# Editing a nanobody against acetylglutamate kinase

The target is acetylglutamate kinase from the Terrabacteria group, possibly a single domain of it.

Target sequence: MRELWEQHDVWTRLTIESIVFNLPDEPFVIRRLLRNPQDFADALRPFYGRRIAAEFARLLNEHLVIAAQLVRAAQIGDGGRVADAERRWFRNAREIAAFFARVNPFWSERTWTEMLFDHLRMVQREAVQMLQGNYQGSIDTYDEVETQSLEMADEMWRGIVRQFPRRF

Starting nanobody, numbered sequentially along the chain: EVQLVESGGGLVQPGGSLRLSCAASGFTISSYAISWVRQAPGKGLEWIGRIYRDGSTNYNPSLQSLVTISRDNSKNTLYLQMNSLRAEDTATYYCARMDDGSLLMAYWGQGTTVTVSS

Computed backbone of the complex, before any changes:
């Protein structure tokens, strides 16, 4: 579980950099990032089956697509698209938290909403810092994102272990 | 009060060059990343480039060979040099700054109009 969240954070940062600086590798980095939802689905499938794992992959794929849209809109200065993407991004985060609460009784919707919103705010700050040229600040923020993401990974894992104790 | 005022627009012949200015007041121009953006009549916004706090620049790849962004900190002024102008470069040109801690371009100038015509 920790490896998946680590990869999620790394490829998100690389995507932000590629978009902010108009790097030629952007489509390749985004393609790699968008593998992450399927990798999560593969990890969840033994416990929850194909249908539930696929639903999570869909929600997380939407999450990552909206994140890329948000950074692109900010990079080009389209304030209307920034506001729209932010709204959809946080709504999608609520949907992910609600999904977790539906599939595992040890995953609180309230707790997951709070953790996901904190995560999104930190990723947003990382992007702002890159757009402002505050490169050291963006790196320090990434370290915070990583620490928080590993806490989320442990919460996911603990919930799975509690729900399926015979498997451990 | 944060203000940005563009100037230097006008009529230019195809193949010509023009330097636009963006005078900043209410903040120090070297403390923020500032962007140049344009809008052709009836079209959406097109990002031209950005100058960062450290003076480094990043450009729209399709315009990179035609434009240069610079600044003069002593005049608190940003510049856009445009070369080899074509009719498709006819647009209103803006400078814009992000709000503190936000992804929004909250501060825009009024724009200066460039018309490329023979």

All structures and binding outcomes here are computed predictions, and none has been measured in an experiment.

## CDR2 and CDR3 against the target's helices

The first variant, Arg53Gly with Asn58Asp and Leu103Ile, makes predicted binding weaker. In the starting nanobody, Arg53 in CDR2 grazes target Gln132, Asn58 hydrogen-bonds to the backbone of target Phe21, and Leu103 in CDR3 nestles among the target's helical residues Leu70, Ala74, Gln124, Ala127 and Val128. The variant has no reliable placement on the target, and no single edit can be blamed.

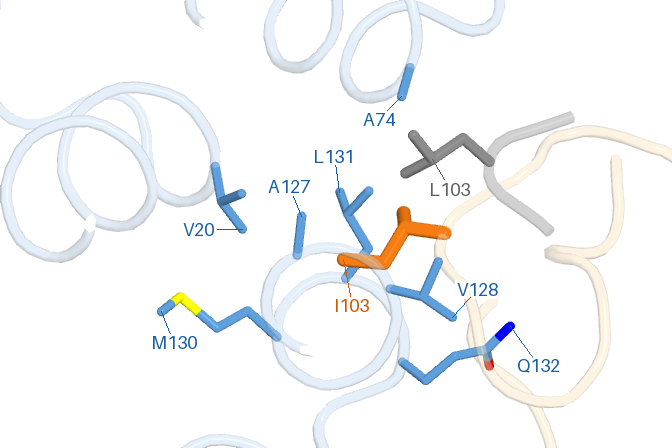
Leu103Ile, overlaid on the earlier design's pose near target Ala74, Ala127 and Val128, with the old side chain gray, the new one orange and target residues blue. Each close-up shows one of several predicted models, with close polar atoms joined by dashes; only those that persist from model to model count as bonds in the text.

Asp54Ser seems to hurt modelled binding, so the starting design remains the current lead. Asp54 sits in CDR2 without any lasting contact with the target, and the serine variant cannot be placed with confidence. The contacts do not explain this loss.

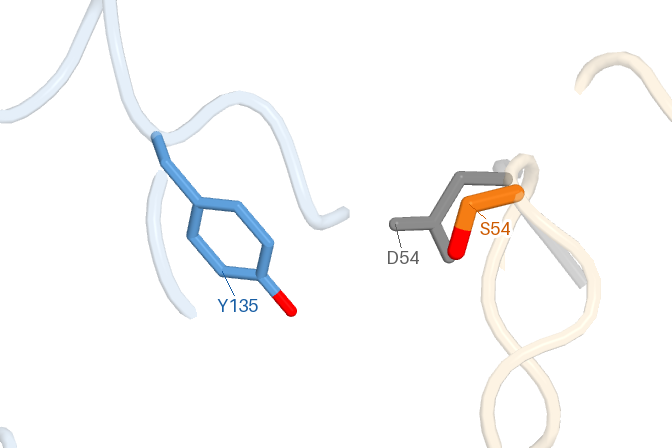
Asp54Ser in the binder, shown with target Tyr135.

Asn58Thr leaves the nanobody a weaker predicted binder. The asparagine both rests against target Phe21 and hydrogen-bonds to its backbone. Threonine is shorter and offers a hydroxyl in place of the amide, which may suit this aromatic neighbor poorly, although its own contacts are uncertain.

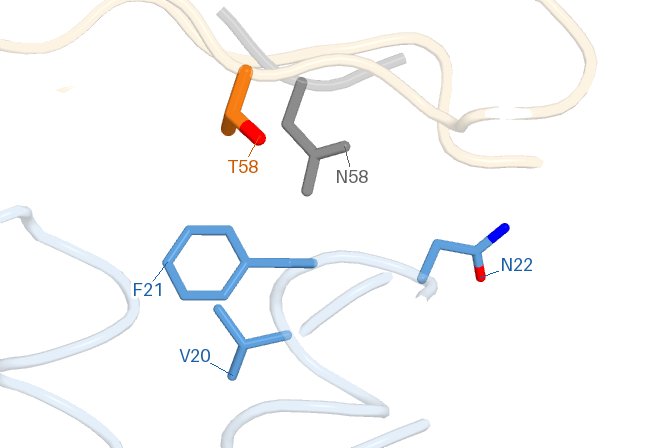
Asn58Thr beside target Val20, Phe21 and Asn22.

The computed verdict on Ser102Phe is reduced binding. Ser102 in CDR3 only brushes target Val128, and the phenylalanine variant finds no dependable binding mode. A large ring may be hard to accommodate at this point in the loop, even with a hydrophobic target residue nearby.

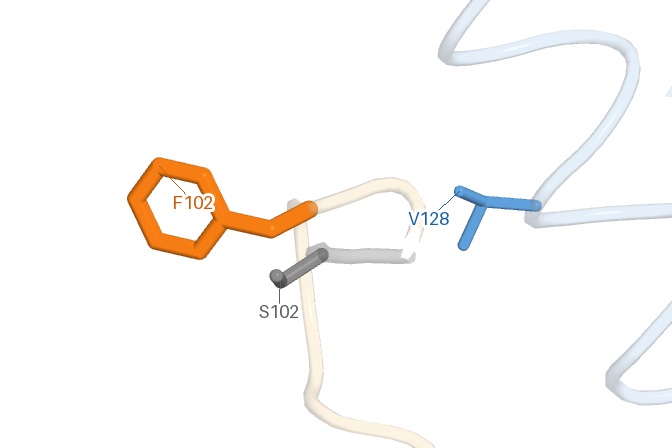
Ser102Phe next to target Val128.

Swapped into the current lead, Leu103Tyr impairs predicted binding. The leucine occupies the largely nonpolar patch around target Leu70, Ala74, Ala127 and Val128. Tyrosine brings a longer, rigid side chain with a polar tip, so a poor fit is plausible, but there is no trustworthy pose to confirm it.

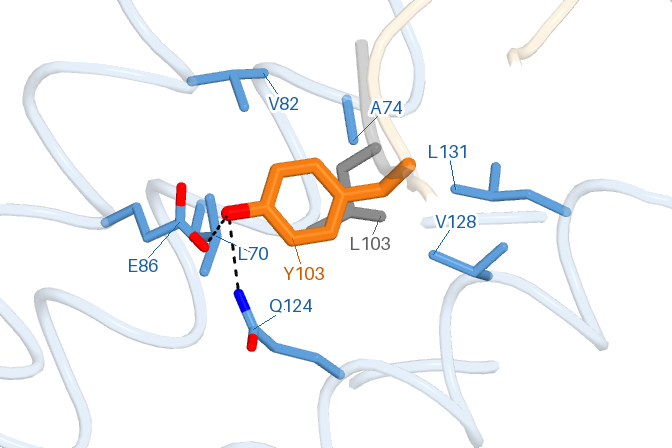
Leu103Tyr among target Leu70, Ala74, Gln124 and Val128.

Together, Ala33Gln, Gly101Met and Ser102Trp make modelled binding weaker. Ala33 in CDR1 lies against target Gln132 and hydrogen-bonds to it through its own backbone, while the binder's Gly101 and Ser102 skim target Val128. Every edit enlarges a small residue, and the complex becomes uncertain. Crowding at 102 would agree with the phenylalanine result, though it is not isolated here.

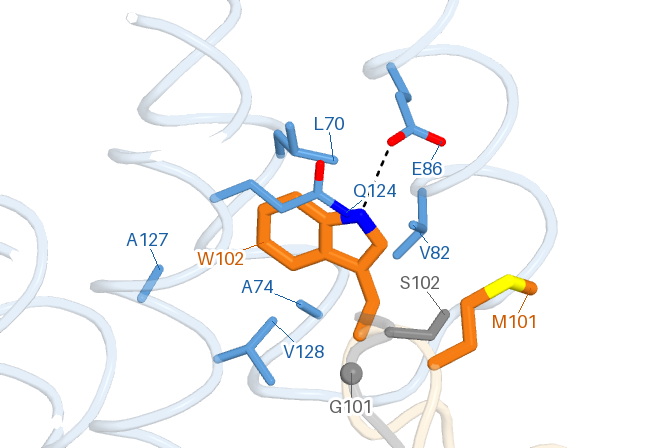
Ser102Trp and Gly101Met, with target Leu70, Ala74, Gln124 and Val128.

## Around target Phe21 and Leu131

Asn58Ile seems to matter little for predicted binding, and the current lead keeps its asparagine. Isoleucine gives up the hydrogen bond to the backbone of target Phe21 but still leans on that residue. The bond therefore appears dispensable in this setting. Perhaps the larger nonpolar surface of isoleucine compensates in a way that threonine cannot.

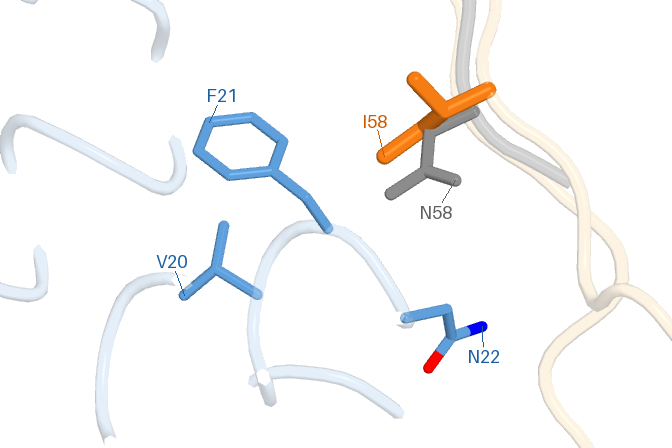
Asn58Ile alongside target Val20, Phe21 and Asn22.

Tyr52Phe, Met98Leu and Gly101Tyr leave the nanobody a stronger predicted binder, and all three pass into the current lead. Phe52 in CDR2 covers target Phe21, Gln132 and Gly133, as the tyrosine did. In CDR3, Leu98 takes over the methionine's contact with target Leu131, and Tyr101, like the glycine, only grazes target Val128.

These positions keep their partners, so their contacts do not explain the gain. Shedding a hydroxyl at 52 could make burial cheaper, and leucine at 98 has less flexibility to lose, but none of the edits is tested alone.

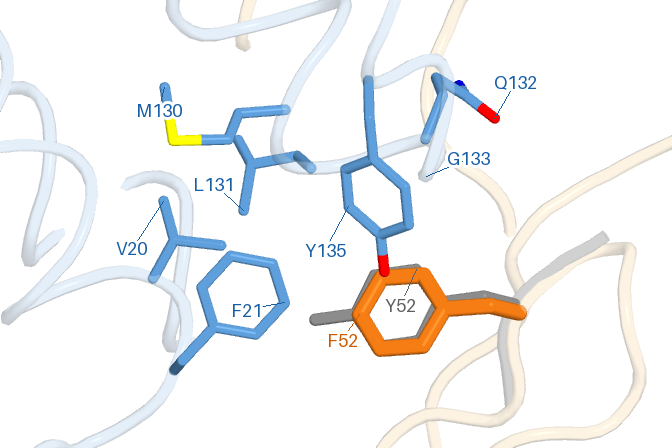
Tyr52Phe with target Phe21, Leu131, Gln132 and Gly133.

For Tyr32Trp, Asn58Gln and Asp100Thr, the prediction is greatly reduced binding. In the current lead, Tyr32 in CDR1 and Asp100 in CDR3 make only glancing contact with target Gln132 and Val128, respectively. Asn58 now hydrogen-bonds to target Asn22 as well as the Phe21 backbone. Glutamine's extra methylene could push the amide out of register, although the variant has no reliable pose and the other edits may contribute.

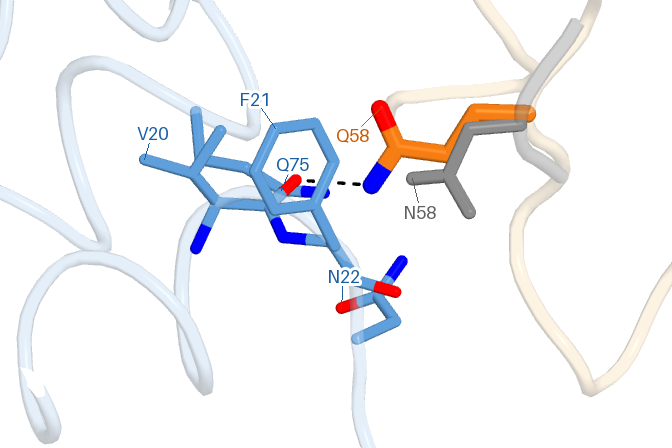
Asn58Gln near target Phe21, Asn22 and Gln75.

Introduced into the current lead, Ala33Thr, Phe52Val and Leu104Met severely impair modelled binding. Each replaces a residue that packs at the interface: Ala33 against target Gln132, Phe52 across target Phe21, Gln132 and Gly133, and Leu104 in CDR3 against target Gly79 and Val82. No convincing complex remains. Valine probably cannot span the surface the ring covers, but that is only one possible cause.

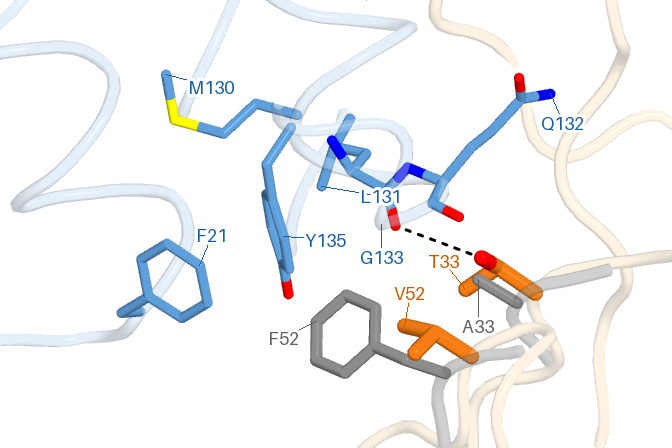
Phe52Val and Ala33Thr, with target Phe21, Gln132 and Gly133.

## Target Gln132, Gln75 and the neighboring helical surface

Arg53Leu makes predicted binding weaker. The arginine lightly touches target Gln132 and Asn134, whereas leucine keeps only the marginal contact with Gln132. The backbone hydrogen bond from binder Ala33 to target Gln132 also disappears. This suggests that an edit in CDR2 can cost an interaction in CDR1 when both loops meet the same target residue.

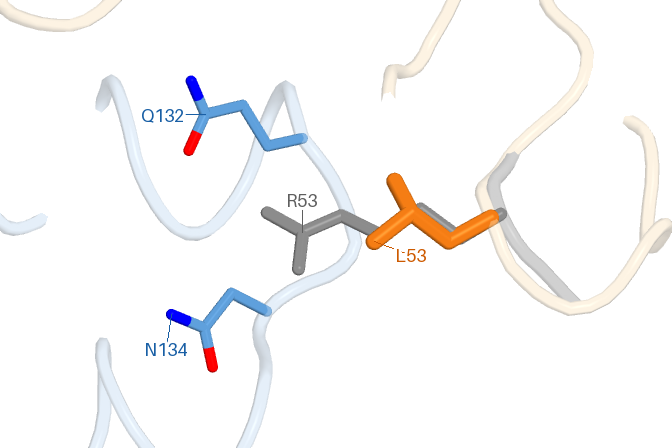
Arg53Leu beside target Gln132 and Asn134.

The combination of Arg50Asp, Asn58Leu and Leu103Tyr seems to hurt computed binding badly. Arg50 in CDR2 donates a hydrogen bond to the backbone of target Gln75, a role that a short, negatively charged aspartate is ill suited to fill. Leucine at 58 cannot reproduce the side-chain bonds to target Phe21 and Asn22, and tyrosine at 103 has already fared poorly alone. The variant's placement is unresolved, and these costs cannot be separated.

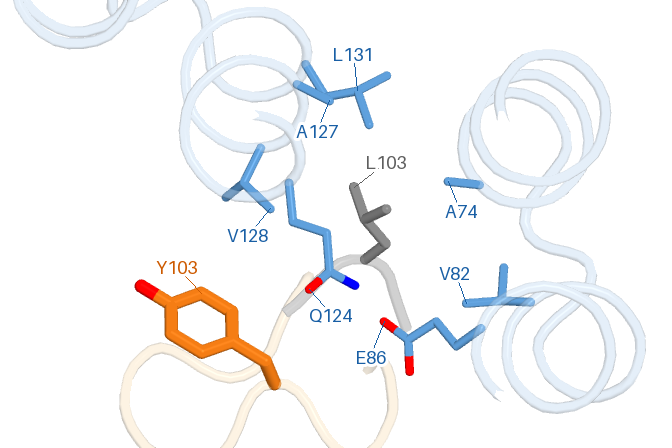
Leu103Tyr, superimposed on the earlier design's pose, with target Ala74, Val82, Ala127 and Val128.

Phe52Thr, Asp100Ile and Leu103His leave a much weaker binder in the prediction, with no settled orientation. Asp100 only skims target Val128, but Phe52 lies against target Phe21, and Leu103 against the patch around target Ala74 and Ala127. Putting more polar residues at both of these hydrophobic contacts is a likely source of the loss.

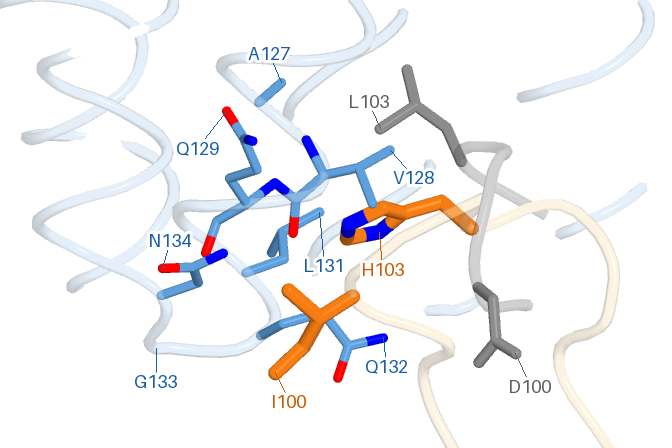
Leu103His and Asp100Ile, overlaid on the earlier design's pose, with target Ala127, Val128, Leu131 and Gln132.

The verdict on Arg53Ile, Asp54Gly and Ser102Thr is improved predicted binding, and this variant becomes the current lead. Where arginine merely brushed target Gln132, Ile53 packs against it and forms a hydrogen bond between the two backbones. Gly54 still has no steady partner, and Thr102 grazes target Val128 as serine did. The gain comes despite the loss of framework contacts from Leu45 to target Asp78 and from Trp47 to target Asn22.

Hydrophobicity at 53 seems insufficient by itself, given the leucine result. Isoleucine's branching near the backbone, or the freedom of the adjacent glycine, may let CDR2 settle closer, but the credit belongs to the set.

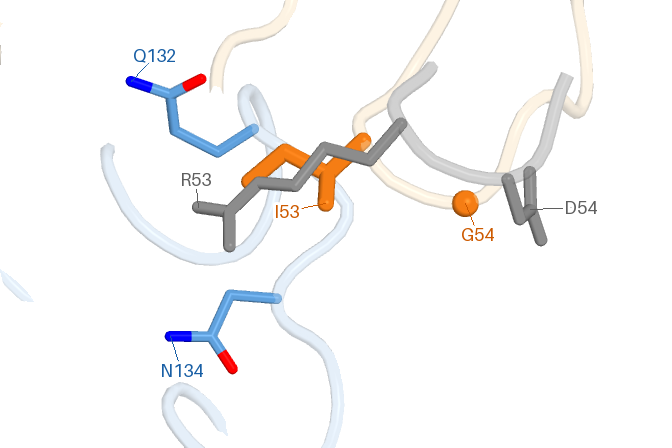
Arg53Ile and Asp54Gly near target Gln132 and Asn134.

Placed in the current lead, Arg50Tyr, Asp100Asn and Leu104Ile sharply impair modelled binding. Arg50 now lies against target Leu131 while bonding to the backbone of target Gln75, a double role that tyrosine may not reproduce. Isoleucine at 104 changes the shape presented to target Gly79 and Val82, and asparagine at 100 removes a charge near target Val128. Without a credible pose, the cause stays open.

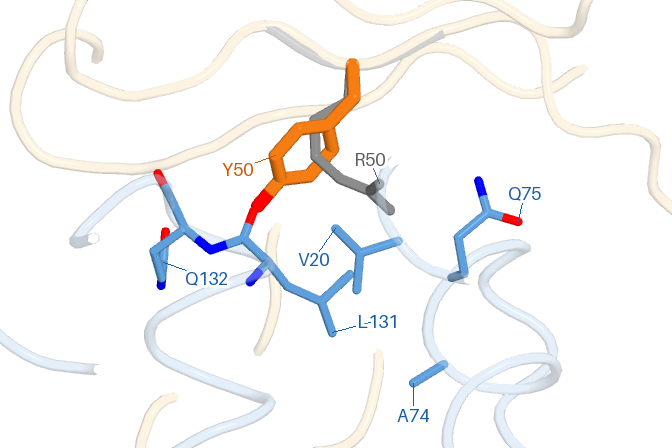
Arg50Tyr, laid over the earlier design's pose, with target Ala74, Gln75 and Leu131.

Phe52Tyr, Ile53Ala and Leu104Glu make predicted binding far weaker, and the new contacts cannot be assigned. Tyrosine restores a hydroxyl to a ring that now also meets target Leu131, while alanine trims the side chain resting on target Gln132. Glutamate puts a charge where leucine meets target Gly79 and Val82. Since the starting design accommodates Tyr52, the other two edits look more suspect.

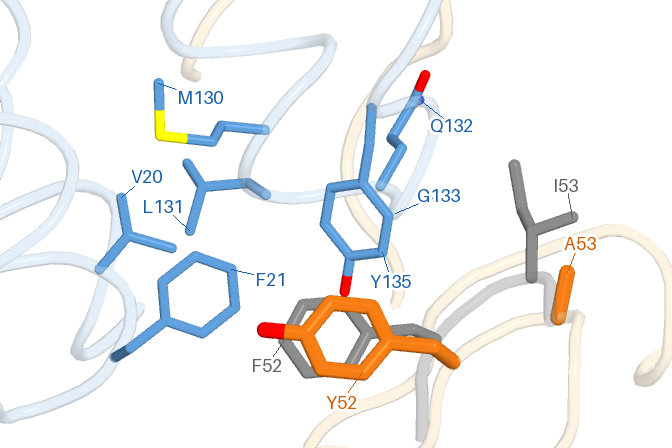
Phe52Tyr and Ile53Ala, with target Phe21, Leu131 and Gln132.

Phe52His, Asn58Tyr and Tyr101Ile seem to do heavy damage to computed binding, leaving no well-defined complex. Histidine is smaller and more polar than the ring that contacts target Phe21 and Leu131. Tyrosine at 58 replaces a compact amide bonded to target Phe21 and Asn22 with a bulky ring. Tyr101 has only slight contact with target Val128, though its replacement could also matter.

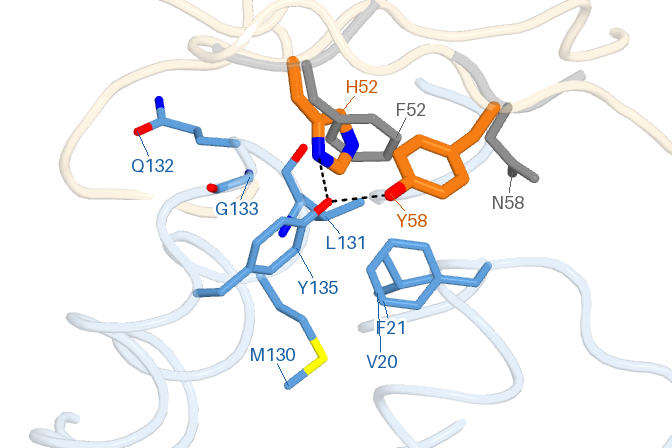
Phe52His and Asn58Tyr around target Val20, Phe21, Leu131 and Gln132.

Asp100Glu leaves the nanobody a stronger predicted binder and is carried forward. Aspartate only brushes target Val128, while glutamate keeps the same charge and reaches far enough to touch target Gln132 lightly as well. The gain belongs to this edit, although so faint a contact hardly explains it. In the resulting model, the backbone of binder Asp99 hydrogen-bonds to target Gln132 and binder Leu98 also meets that residue, so CDR3 may be seated better.

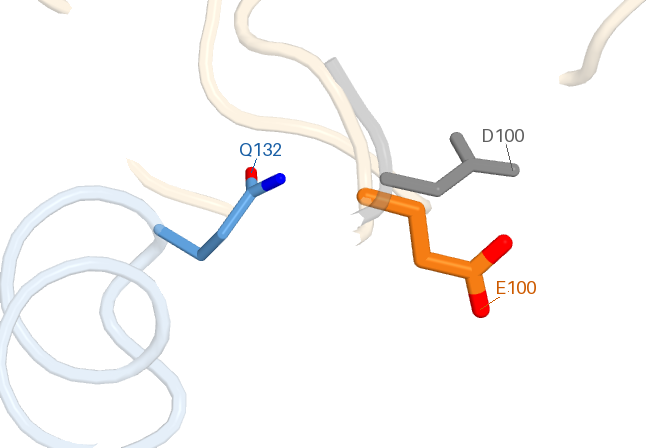
Asp100Glu next to target Gln132.

## The interface as a whole

The best design carries Tyr52Phe, Arg53Ile, Asp54Gly, Met98Leu, Asp100Glu, Gly101Tyr and Ser102Thr. It is predicted to bind far better than the starting nanobody, with moderate confidence in the modelled interface.

Final sequence: EVQLVESGGGLVQPGGSLRLSCAASGFTISSYAISWVRQAPGKGLEWIGRIFIGGSTNYNPSLQSLVTISRDNSKNTLYLQMNSLRAEDTATYYCARLDEYTLLMAYWGQGTTVTVSS

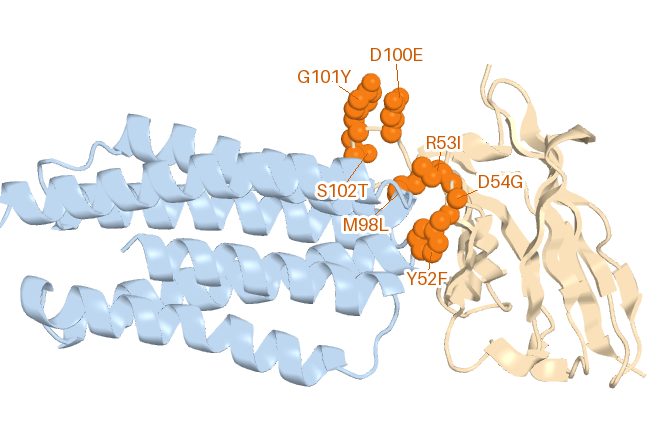
The whole final complex, with the target pale blue, the binder pale orange and the side chains that differ from the start as orange spheres.

The predictions favor a binder that surrounds target Leu131 and Gln132. Binder Ala33, Ile53 and Asp99 use their backbones to hydrogen-bond with that glutamine, while Phe52, Ile53 and Leu98 supply nonpolar packing. The favored arrangement has a small residue at 33, a nonpolar aromatic ring at 52, isoleucine paired with glycine at 53 and 54, and glutamate over aspartate at 100.

On the helical surface, the models favor leucine at 103 against target Leu70, Ala74, Ala127 and Val128, and leucine at 104 against target Gly79 and Val82. They also retain a long hydrogen-bond donor, Arg50, for the backbone of target Gln75, and a compact amide, Asn58, for target Phe21 and Asn22, although isoleucine at 58 does about as well in the starting design. The binder's Trp47, Pro61 and Met105 complete the interface, with no alternatives tested.

As single edits, aromatic rings at 102 or 103, threonine at 58, leucine at 53 and serine at 54 all lower predicted binding. Less directly, the combined edits argue against small or polar residues at 52, a charge at 104 and replacing Arg50. Overall, the predictions favor keeping the central hydrophobic contacts and hydrogen bonds while adjusting the loop residues around target Gln132.